# Side-chain swaps in a nanobody against the ribonuclease P protein

The target is the protein component of bacterial ribonuclease P.

Target sequence: MGRYSFEKKWKVRKRQHYQAIYQEGRRLHSRNFVIVLRENSEGTVRFGITVGKKVGNAVKRNRIKRLLREYFRLNRDAFRGSTDIVVIARKDISSLNYRDVSSELNAVLKGR

Starting nanobody (VHH), numbered sequentially rather than by an antibody scheme: QVQLQESGGGLVQPGGSLRLSCAASGSTSSIGYMGWYRQAPGKQRELVAAIDSGGDTYYADSVKGRFTISRDNAKNTVYLQMNSLKPEDTAVYYCTALHTRRYLLYWGQGTQVTVSS

Co-folded model of the target and the binder:
Amino acid sequence: MGRYSFEKKWKVRKRQHYQAIYQEGRRLHSRNFVIVLRENSEGTVRFGITVGKKVGNAVKRNRIKRLLREYFRLNRDAFRGSTDIVVIARKDISSLNYRDVSSELNAVLKGR
Amino acid sequence: QVQLQESGGGLVQPGGSLRLSCAASGSTSSIGYMGWYRQAPGKQRELVAAIDSGGDTYYADSVKGRFTISRDNAKNTVYLQMNSLKPEDTAVYYCTALHTRRYLLYWGQGTQVTVSS
Repeated sequence: MGRYSFEKKWKVRKRQHYQAIYQEGRRLHSRNFVIVLRENSEGTVRFGITVGKKVGNAVKRNRIKRLLREYFRLNRDAFRGSTDIVVIARKDISSLNYRDVSSELNAVLKGR
Repeated sequence: QVQLQESGGGLVQPGGSLRLSCAASGSTSSIGYMGWYRQAPGKQRELVAAIDSGGDTYYADSVKGRFTISRDNAKNTVYLQMNSLKPEDTAVYYCTALHTRRYLLYWGQGTQVTVSS
């Protein structure tokens, strides 16, 4: 049949899934991010990233996407459950490095 | 697995103060992010204040400077000190907690806050 990439298994990919998450999901707010959570039926945590226009130009937006992808890649084994998690960046945070992103998301998503 | 119990709501005059409390019980070792939401009749539920496991806080613009969130980790309790209350603060206030292993948000039953002369 088909074989599935582990990378694809860990991502929210379909537009209709993003729309359901935004409509039905619960919003958490941290210093720099909005995090939307919605239970799924997949038996795994899936990650999505949304970077808004107010973050800046393409260079700035792509940088924060890379930081967020790297965060999820390095931390995916710590995430258990059956929940979609979308991280939304809506302001210029180009001064943040990976340690800043990791520290903030850990305080929200992993506890201490 | 986590139960949340709010207290401290009530009727208060404009300009008054209330302190809400929310005690968590059950599997509390997996709780990080905690917060307060409110819902007025006919309106959508909105986040009021939140505090993460590191103690960093977030406030909605409508309450900033008037409300203070805090937590007592030894008691697994989060508080919302509400000062300078206005009629538009009238709502049911819900405590929430994120379970960090399941990524599920748990909710209390809500406590009514009414600001009216």

All structures and effects on binding described here come from computation, not experiment.

## The target's C-terminal helix and its surroundings

The first mutant carries p.Gly54Arg in the binder's CDR2 and ranks higher than the starting design. Gly54 only grazes target Ala107, whereas the arginine lies against target Glu104 and Ala107 and forms a hydrogen bond to target Ser103. These contacts along the helix appear to outweigh the cost of placing a positive charge near target Arg31. This mutant becomes the running best.

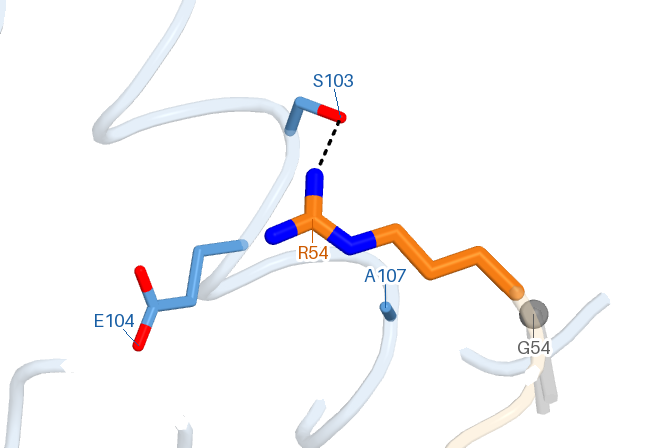
The p.Gly54Arg swap beside target Ser103, Glu104 and Ala107, with the old side chain in gray, the new one in orange and target residues in blue. These views use one predicted model apiece and draw its polar contacts as dashes; the text goes by what most predictions agree on, which may be fewer bonds.

With p.Gly32Lys in CDR1, the modelled interaction gets much weaker. Gly32 makes only glancing contact with target Gly111. The mutant cannot be placed reliably on the target, so its contacts are unknown, although a long, charged side chain may be hard to accommodate here. Gly32 stays.

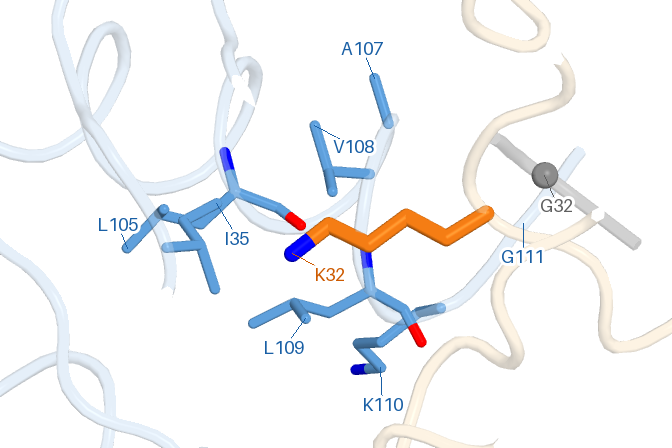
The p.Gly32Lys mutant laid onto the earlier design's pose, near target Val108, Leu109, Lys110 and Gly111.

Combining p.Arg54Leu in CDR2 with p.Leu98Phe in CDR3 is expected to reduce affinity sharply. Leu54 rests against target Ala107 and Arg112 but gives up target Ser103 and Glu104. Phe98 keeps target Leu28 and Leu109 and trades Val108 for Leu37. Further along CDR3, binder Arg102 loses its backbone hydrogen bond to target Thr83, and binder Tyr103 parts from target Ile85 and Leu109. Either swap could be responsible, and neither is kept.

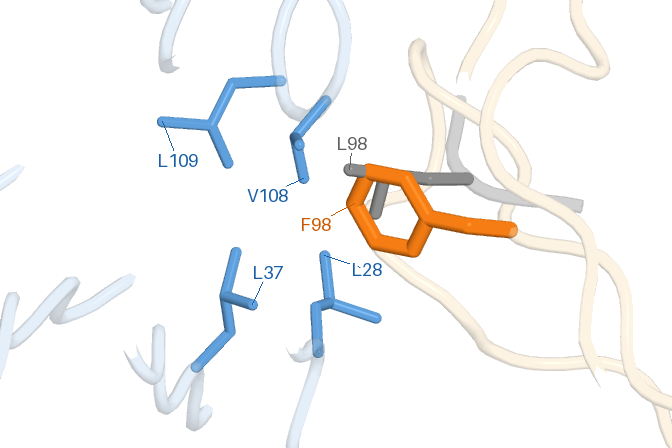
The p.Leu98Phe swap among target Leu28, Leu37, Val108 and Leu109.

The CDR1 mutant p.Gly32Asp ranks far lower than the running best and is set aside. As with lysine, no dependable binding geometry emerges to compare with glycine's light contact on target Gly111. Because opposite charges fare alike, the likely difficulty is crowding or the burial of a charge of either sign.

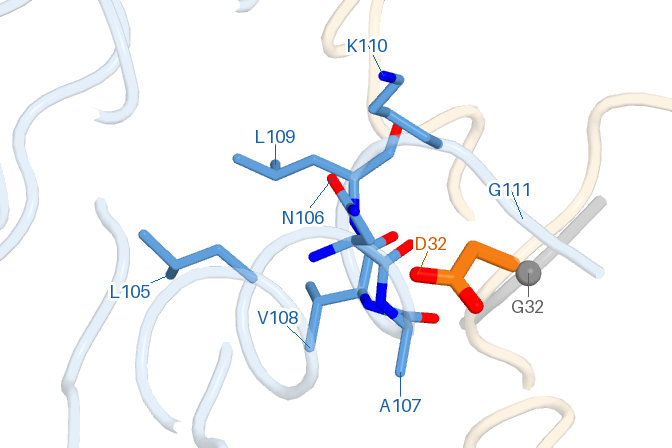
The p.Gly32Asp mutant superimposed on the earlier design's pose, near target Ala107, Val108, Leu109 and Gly111.

In CDR2, p.Arg54Tyr makes the modelled interaction much weaker. Like leucine, tyrosine settles against target Ala107 and Arg112 and leaves target Ser103 and Glu104. Binder Tyr33 also stops packing against target His29. Bulk alone therefore seems not to explain the benefit of arginine, whose flexible, positively charged side chain suits a polar patch with an acidic residue. Arg54 is retained.

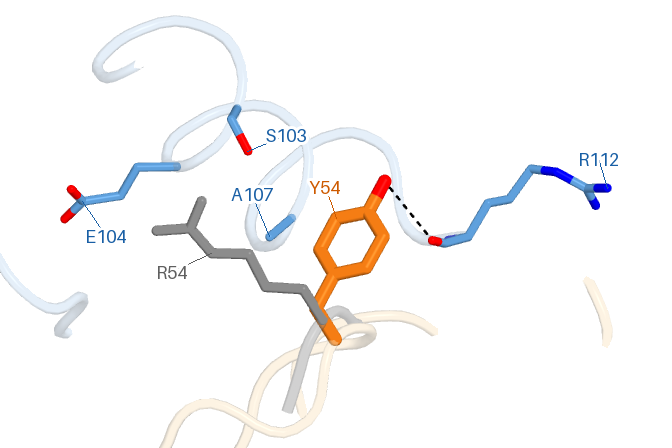
The p.Arg54Tyr swap with target Ser103, Glu104, Ala107 and Arg112.

## CDR3 at the patch around target Phe79 and Thr83

The swap p.Arg102Tyr in CDR3 is expected to reduce affinity. Both residues form a hydrogen bond to target Thr83 through their backbone, and binder Tyr103 even gains a contact with target Arg80. The contacts do not explain the decline, and the running best keeps Arg102.

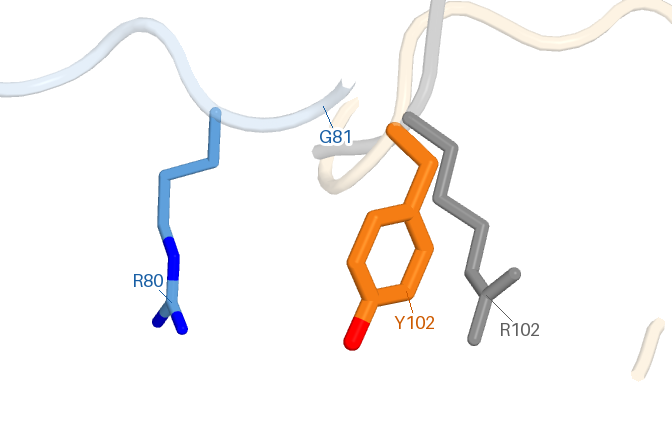
The p.Arg102Tyr swap near target Arg80 and Gly81.

At the next CDR3 position, p.Tyr103Leu is expected to enhance affinity. The tyrosine contacts target Val45, Phe79, Thr83, Ile85 and Leu109, with a hydrogen bond to the backbone of that leucine. Leu103 keeps the packing against target Phe79, Thr83 and Leu109, along with its own backbone bond to Thr83. Elsewhere, binder Asp52 gains target Val108, while binder Ser53 stops packing against target Arg112. A compact aliphatic side chain may fit this largely hydrophobic patch more comfortably, even though it reaches less of it. The running best now carries Arg54 and Leu103.

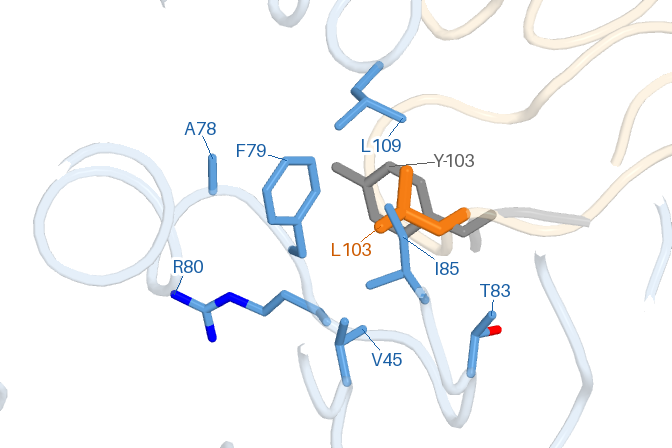
The p.Tyr103Leu swap among target Val45, Phe79, Thr83, Ile85 and Leu109.

## The CDR loops across the target's helix and sheet

A mutant pairing p.Gly32Ser in CDR1 with p.Ser53Trp in CDR2 ranks about level with the running best. Ser32 adds a hydrogen bond to the backbone of target Val108. Trp53 spreads over target Ala107, Gly111 and Arg112 and preserves the backbone pairing with Ala107, but lacks serine's side-chain bonds to target Ala107 and Arg112. Gains and losses may cancel. Position 32 appears able to take a small, neutral residue, at least in this pairing, but neither swap is carried forward.

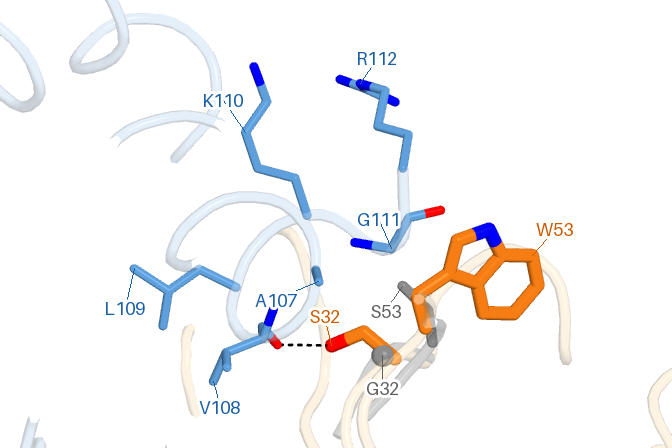
The p.Ser53Trp and p.Gly32Ser swaps along the target segment from Ala107 to Arg112.

The CDR3 mutant p.Leu98Thr ranks far lower. Leu98 packs against target Leu109, whereas threonine loses that contact and only brushes target Leu28 and Leu37. A shorter, more polar side chain probably leaves this cluster of target leucines poorly covered. Leu98 stays.

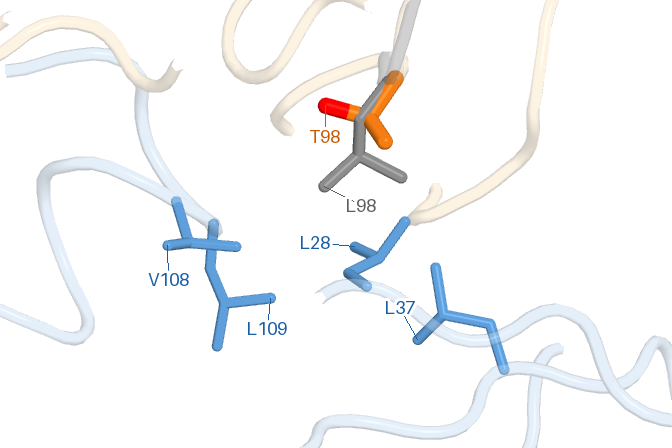
The p.Leu98Thr swap facing target Leu28, Leu37, Val108 and Leu109.

Also in CDR3, p.Thr100Gly leaves the modelled interaction essentially unchanged. Threonine lies against target Leu109 and Lys110, while glycine merely skims those residues and target Phe79. Binder Tyr37 and Leu98 gain contacts with target Arg26 and Leu37, respectively, and binder Tyr33 loses its packing against target His29. The threonine side chain seems dispensable, but the running best stays as it is.

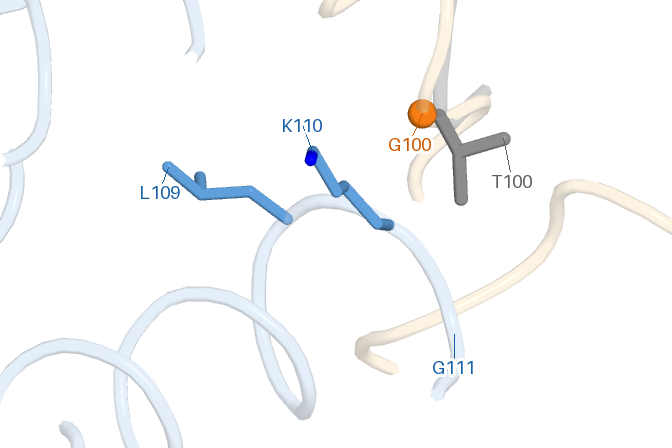
The p.Thr100Gly swap beside target Leu109, Lys110 and Gly111.

When p.Tyr58His in CDR2 accompanies p.Leu103Tyr in CDR3, the modelled interaction gets much weaker. His58 contacts target His29, as tyrosine does. Tyr103 regains target Ile85 and the bond to the backbone of target Leu109, but lacks the backbone bond to target Thr83. Binder Ser53 also loses its bonds to target Gly111 and Arg112. Undoing the earlier gain at position 103 plausibly accounts for some of the drop, while histidine's share is unresolved. Both swaps are discarded.

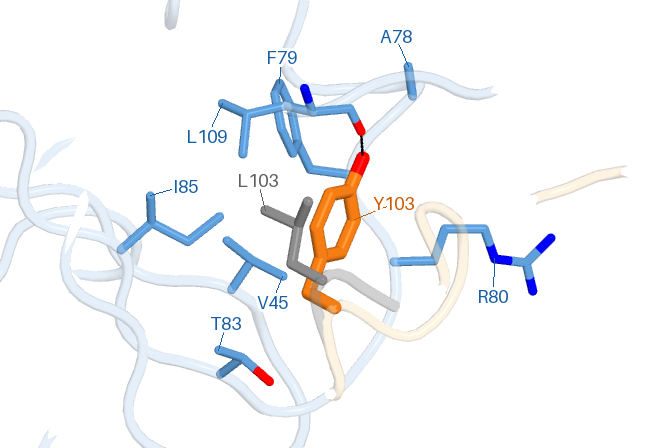
The p.Leu103Tyr swap among target Val45, Phe79, Thr83, Ile85 and Leu109.

Together, p.Asp52Val in CDR2 and p.Arg102Thr in CDR3 are expected to leave affinity about the same. Val52 covers target Ala107 and Val108 as aspartate does, and Thr102 preserves the backbone bond to target Thr83. Binder Ser53 loses hydrogen bonds to target Ala107 and Gly111, perhaps offset by binder Arg54 bonding to the backbone of target Ser103 and binder Tyr58 reaching target Ser30 and Arg31. Arginine thus seems not to be essential at position 102, although the pair is not adopted.

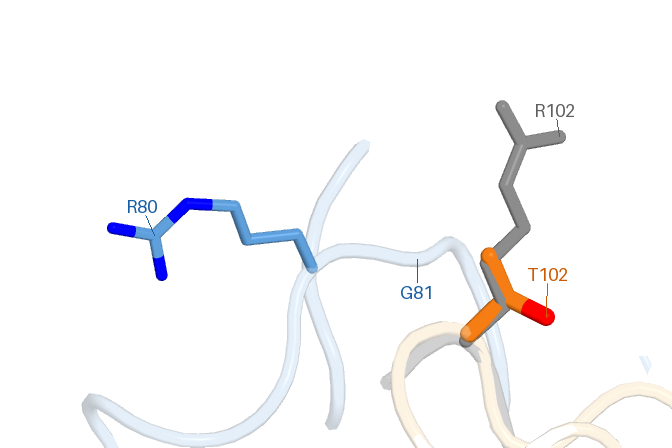
The p.Arg102Thr swap near target Arg80 and Gly81.

## CDR3 between the target's loops and hydrophobic surface

The CDR3 swap p.Arg101Gly makes no appreciable difference to the ranking. Arg101 pairs backbone to backbone with target Arg80, which also brings their positive charges close. Glycine removes that repulsion, keeps the pairing and extends it to target Gly81. This position seems to contribute mainly through its backbone. Arg101 remains in the running best.

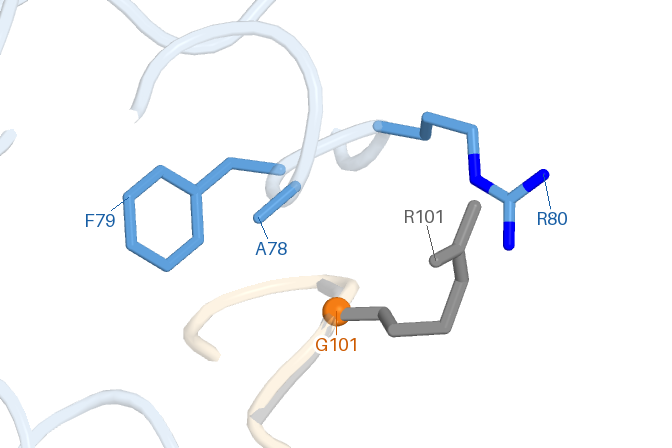
The p.Arg101Gly swap alongside target Ala78, Phe79 and Arg80.

With both p.Leu98Tyr and p.Leu103Trp in CDR3, the mutant ranks far lower. Tyr98 adds target Leu28 and Leu37 to the contact with Leu109. Trp103 reaches target Leu37 and Ile85 and bonds to the backbone of target Arg80, but loses target Leu109 and the backbone bond to Thr83. In CDR2, Asp52 leaves target Val108 and Ser53 loses its backbone pairing with target Ala107. The large rings may push the binder out of register, though their separate effects are unknown. Both leucines stay.

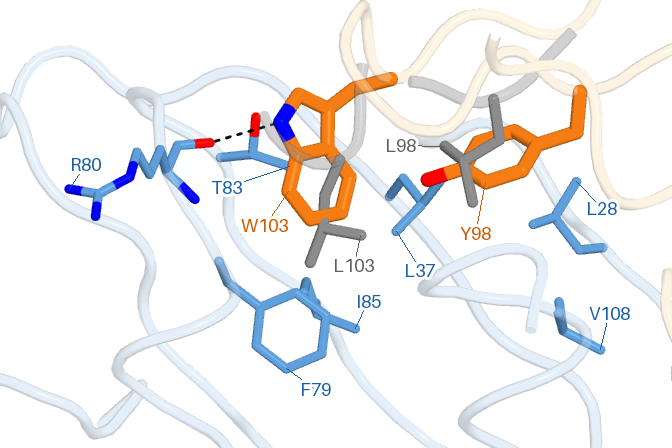
The p.Leu103Trp and p.Leu98Tyr swaps with target Leu28, Leu37, Phe79, Arg80, Thr83 and Ile85.

Predicted affinity holds roughly steady with p.Thr100Arg in CDR3. Arginine keeps threonine's contact with target Lys110 and loses the one with target Leu109. Glycine, threonine and arginine all fare similarly, suggesting that this position places few demands on its side chain. The swap is not taken up.

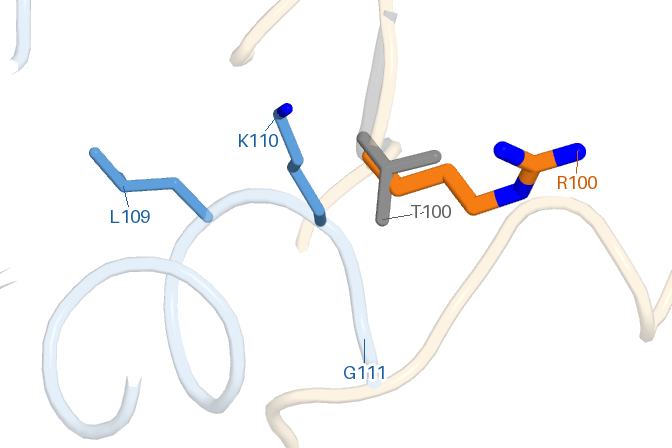
The p.Thr100Arg swap beside target Leu109, Lys110 and Gly111.

The CDR3 pair p.Leu98Val and p.Leu103Ala makes the modelled interaction weaker. Val98 touches target Leu28 as well as Leu109. Ala103 contacts target Phe79, Thr83 and Ile85, but loses target Leu109 and the backbone bond to Thr83. Binder Thr100 gains hydrogen bonds to the target backbone at Leu109 and Lys110, while binder Ser53 loses its bond to target Gly111. The smaller side chains may underfill the hydrophobic surface, but neither can be blamed alone, and neither is kept.

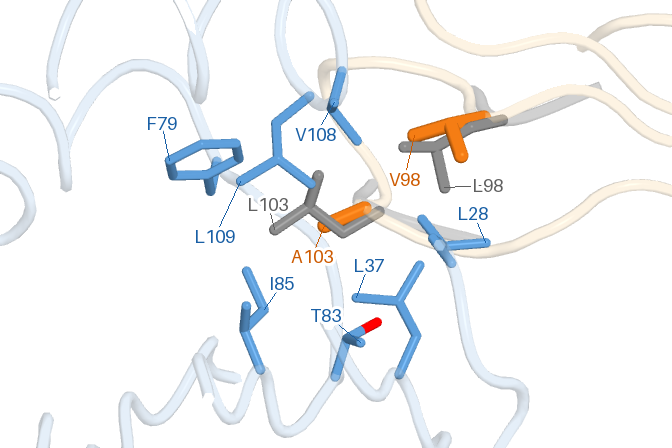
The p.Leu103Ala and p.Leu98Val swaps with target Leu28, Phe79, Thr83, Ile85 and Leu109.

## The rim at the target's C-terminus and His29

In CDR1, p.Ile31Pro ranks about the same as the running best. Isoleucine makes faint contact with target Gly111, and proline is similarly marginal against target Arg112, which may explain the tolerance. Binder Tyr33 loses its packing against target His29 and binder Ser53 its bonds to target Gly111 and Arg112, without evident cost. Ile31 stays.

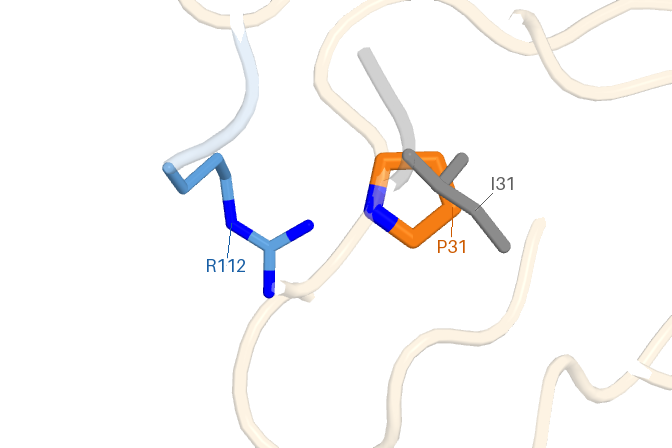
The p.Ile31Pro swap near target Arg112.

Combining p.Tyr58Val in CDR2 with p.Thr100Gly in CDR3 makes the modelled interaction stronger. Val58 keeps the contact with target His29 and adds target Ser30, while Gly100 again only skims the surface that threonine packs against. Binder Leu105 gains target Leu37, and binder Ser53 loses its bond to target Gly111. Because p.Thr100Gly alone is neutral on the same running best, the gain probably comes from the compact Val58, either by itself or in concert with glycine. Both swaps are carried forward.

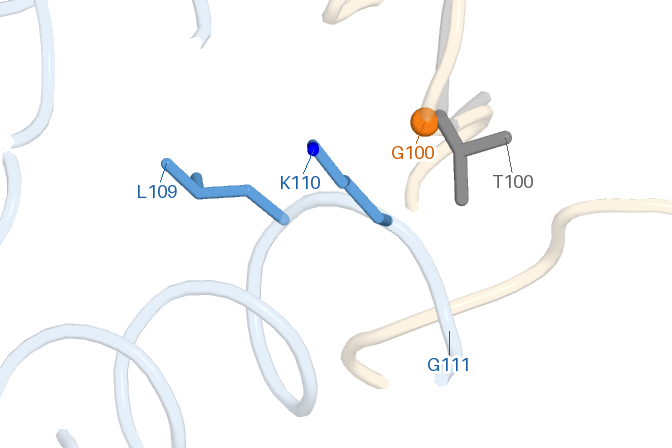
The p.Thr100Gly swap with target Leu109, Lys110 and Gly111.

## The interface as a whole

The best design overall carries p.Gly54Arg, p.Tyr58Val, p.Thr100Gly and p.Tyr103Leu. It ranks far higher than the starting nanobody, and its interface is predicted with confidence.

Final sequence: QVQLQESGGGLVQPGGSLRLSCAASGSTSSIGYMGWYRQAPGKQRELVAAIDSRGDTVYADSVKGRFTISRDNAKNTVYLQMNSLKPEDTAVYYCTALHGRRLLLYWGQGTQVTVSS

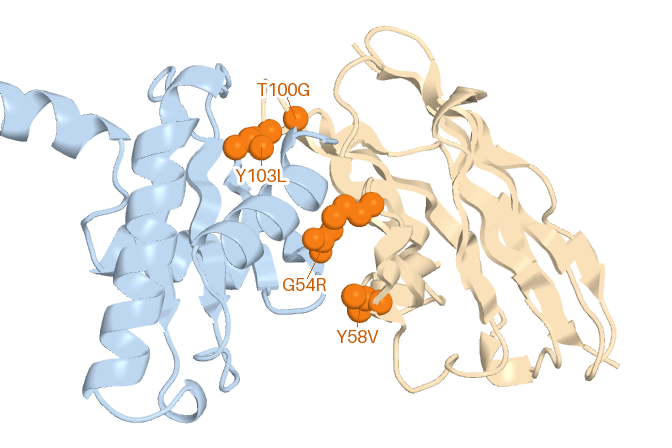
The whole final complex, with the target in pale blue, the binder in pale orange and the side chains that differ from the start as orange spheres.

The predictions favor medium-sized aliphatic side chains where CDR3 meets the target's hydrophobic surface. Binder Leu98 covers target Leu37 and Leu109, and binder Leu103 sits among target Val45, Phe79, Thr83, Ile85 and Leu109. The backbone of binder positions 101 to 103 adds hydrogen bonds to target Arg80 and Thr83.

In CDR2, they favor arginine at position 54, reaching target Ser103 and Glu104, and valine at 58, tested only alongside Gly100, against target His29 and Ser30. The final model also has binder Tyr33, Tyr37, Leu47, Leu105 and Trp107 along the target strand from Arg26 to His29, and a salt bridge from binder Asp56 to target Arg31, although no swap tests these positions. Binder positions 31, 100 and 101 tolerate the alternatives tried, as do 52 and 53 within paired swaps.

The predictions argue against charged residues at binder position 32, threonine at 98, and tyrosine at 54, 102 or 103. They also disfavor enlarging or shrinking 98 and 103 together. Above all, they favor a small, neutral residue at 32, arginine at 54, and leucines at 98 and 103 that fill the hydrophobic surface while leaving the neighboring backbone hydrogen bonds intact.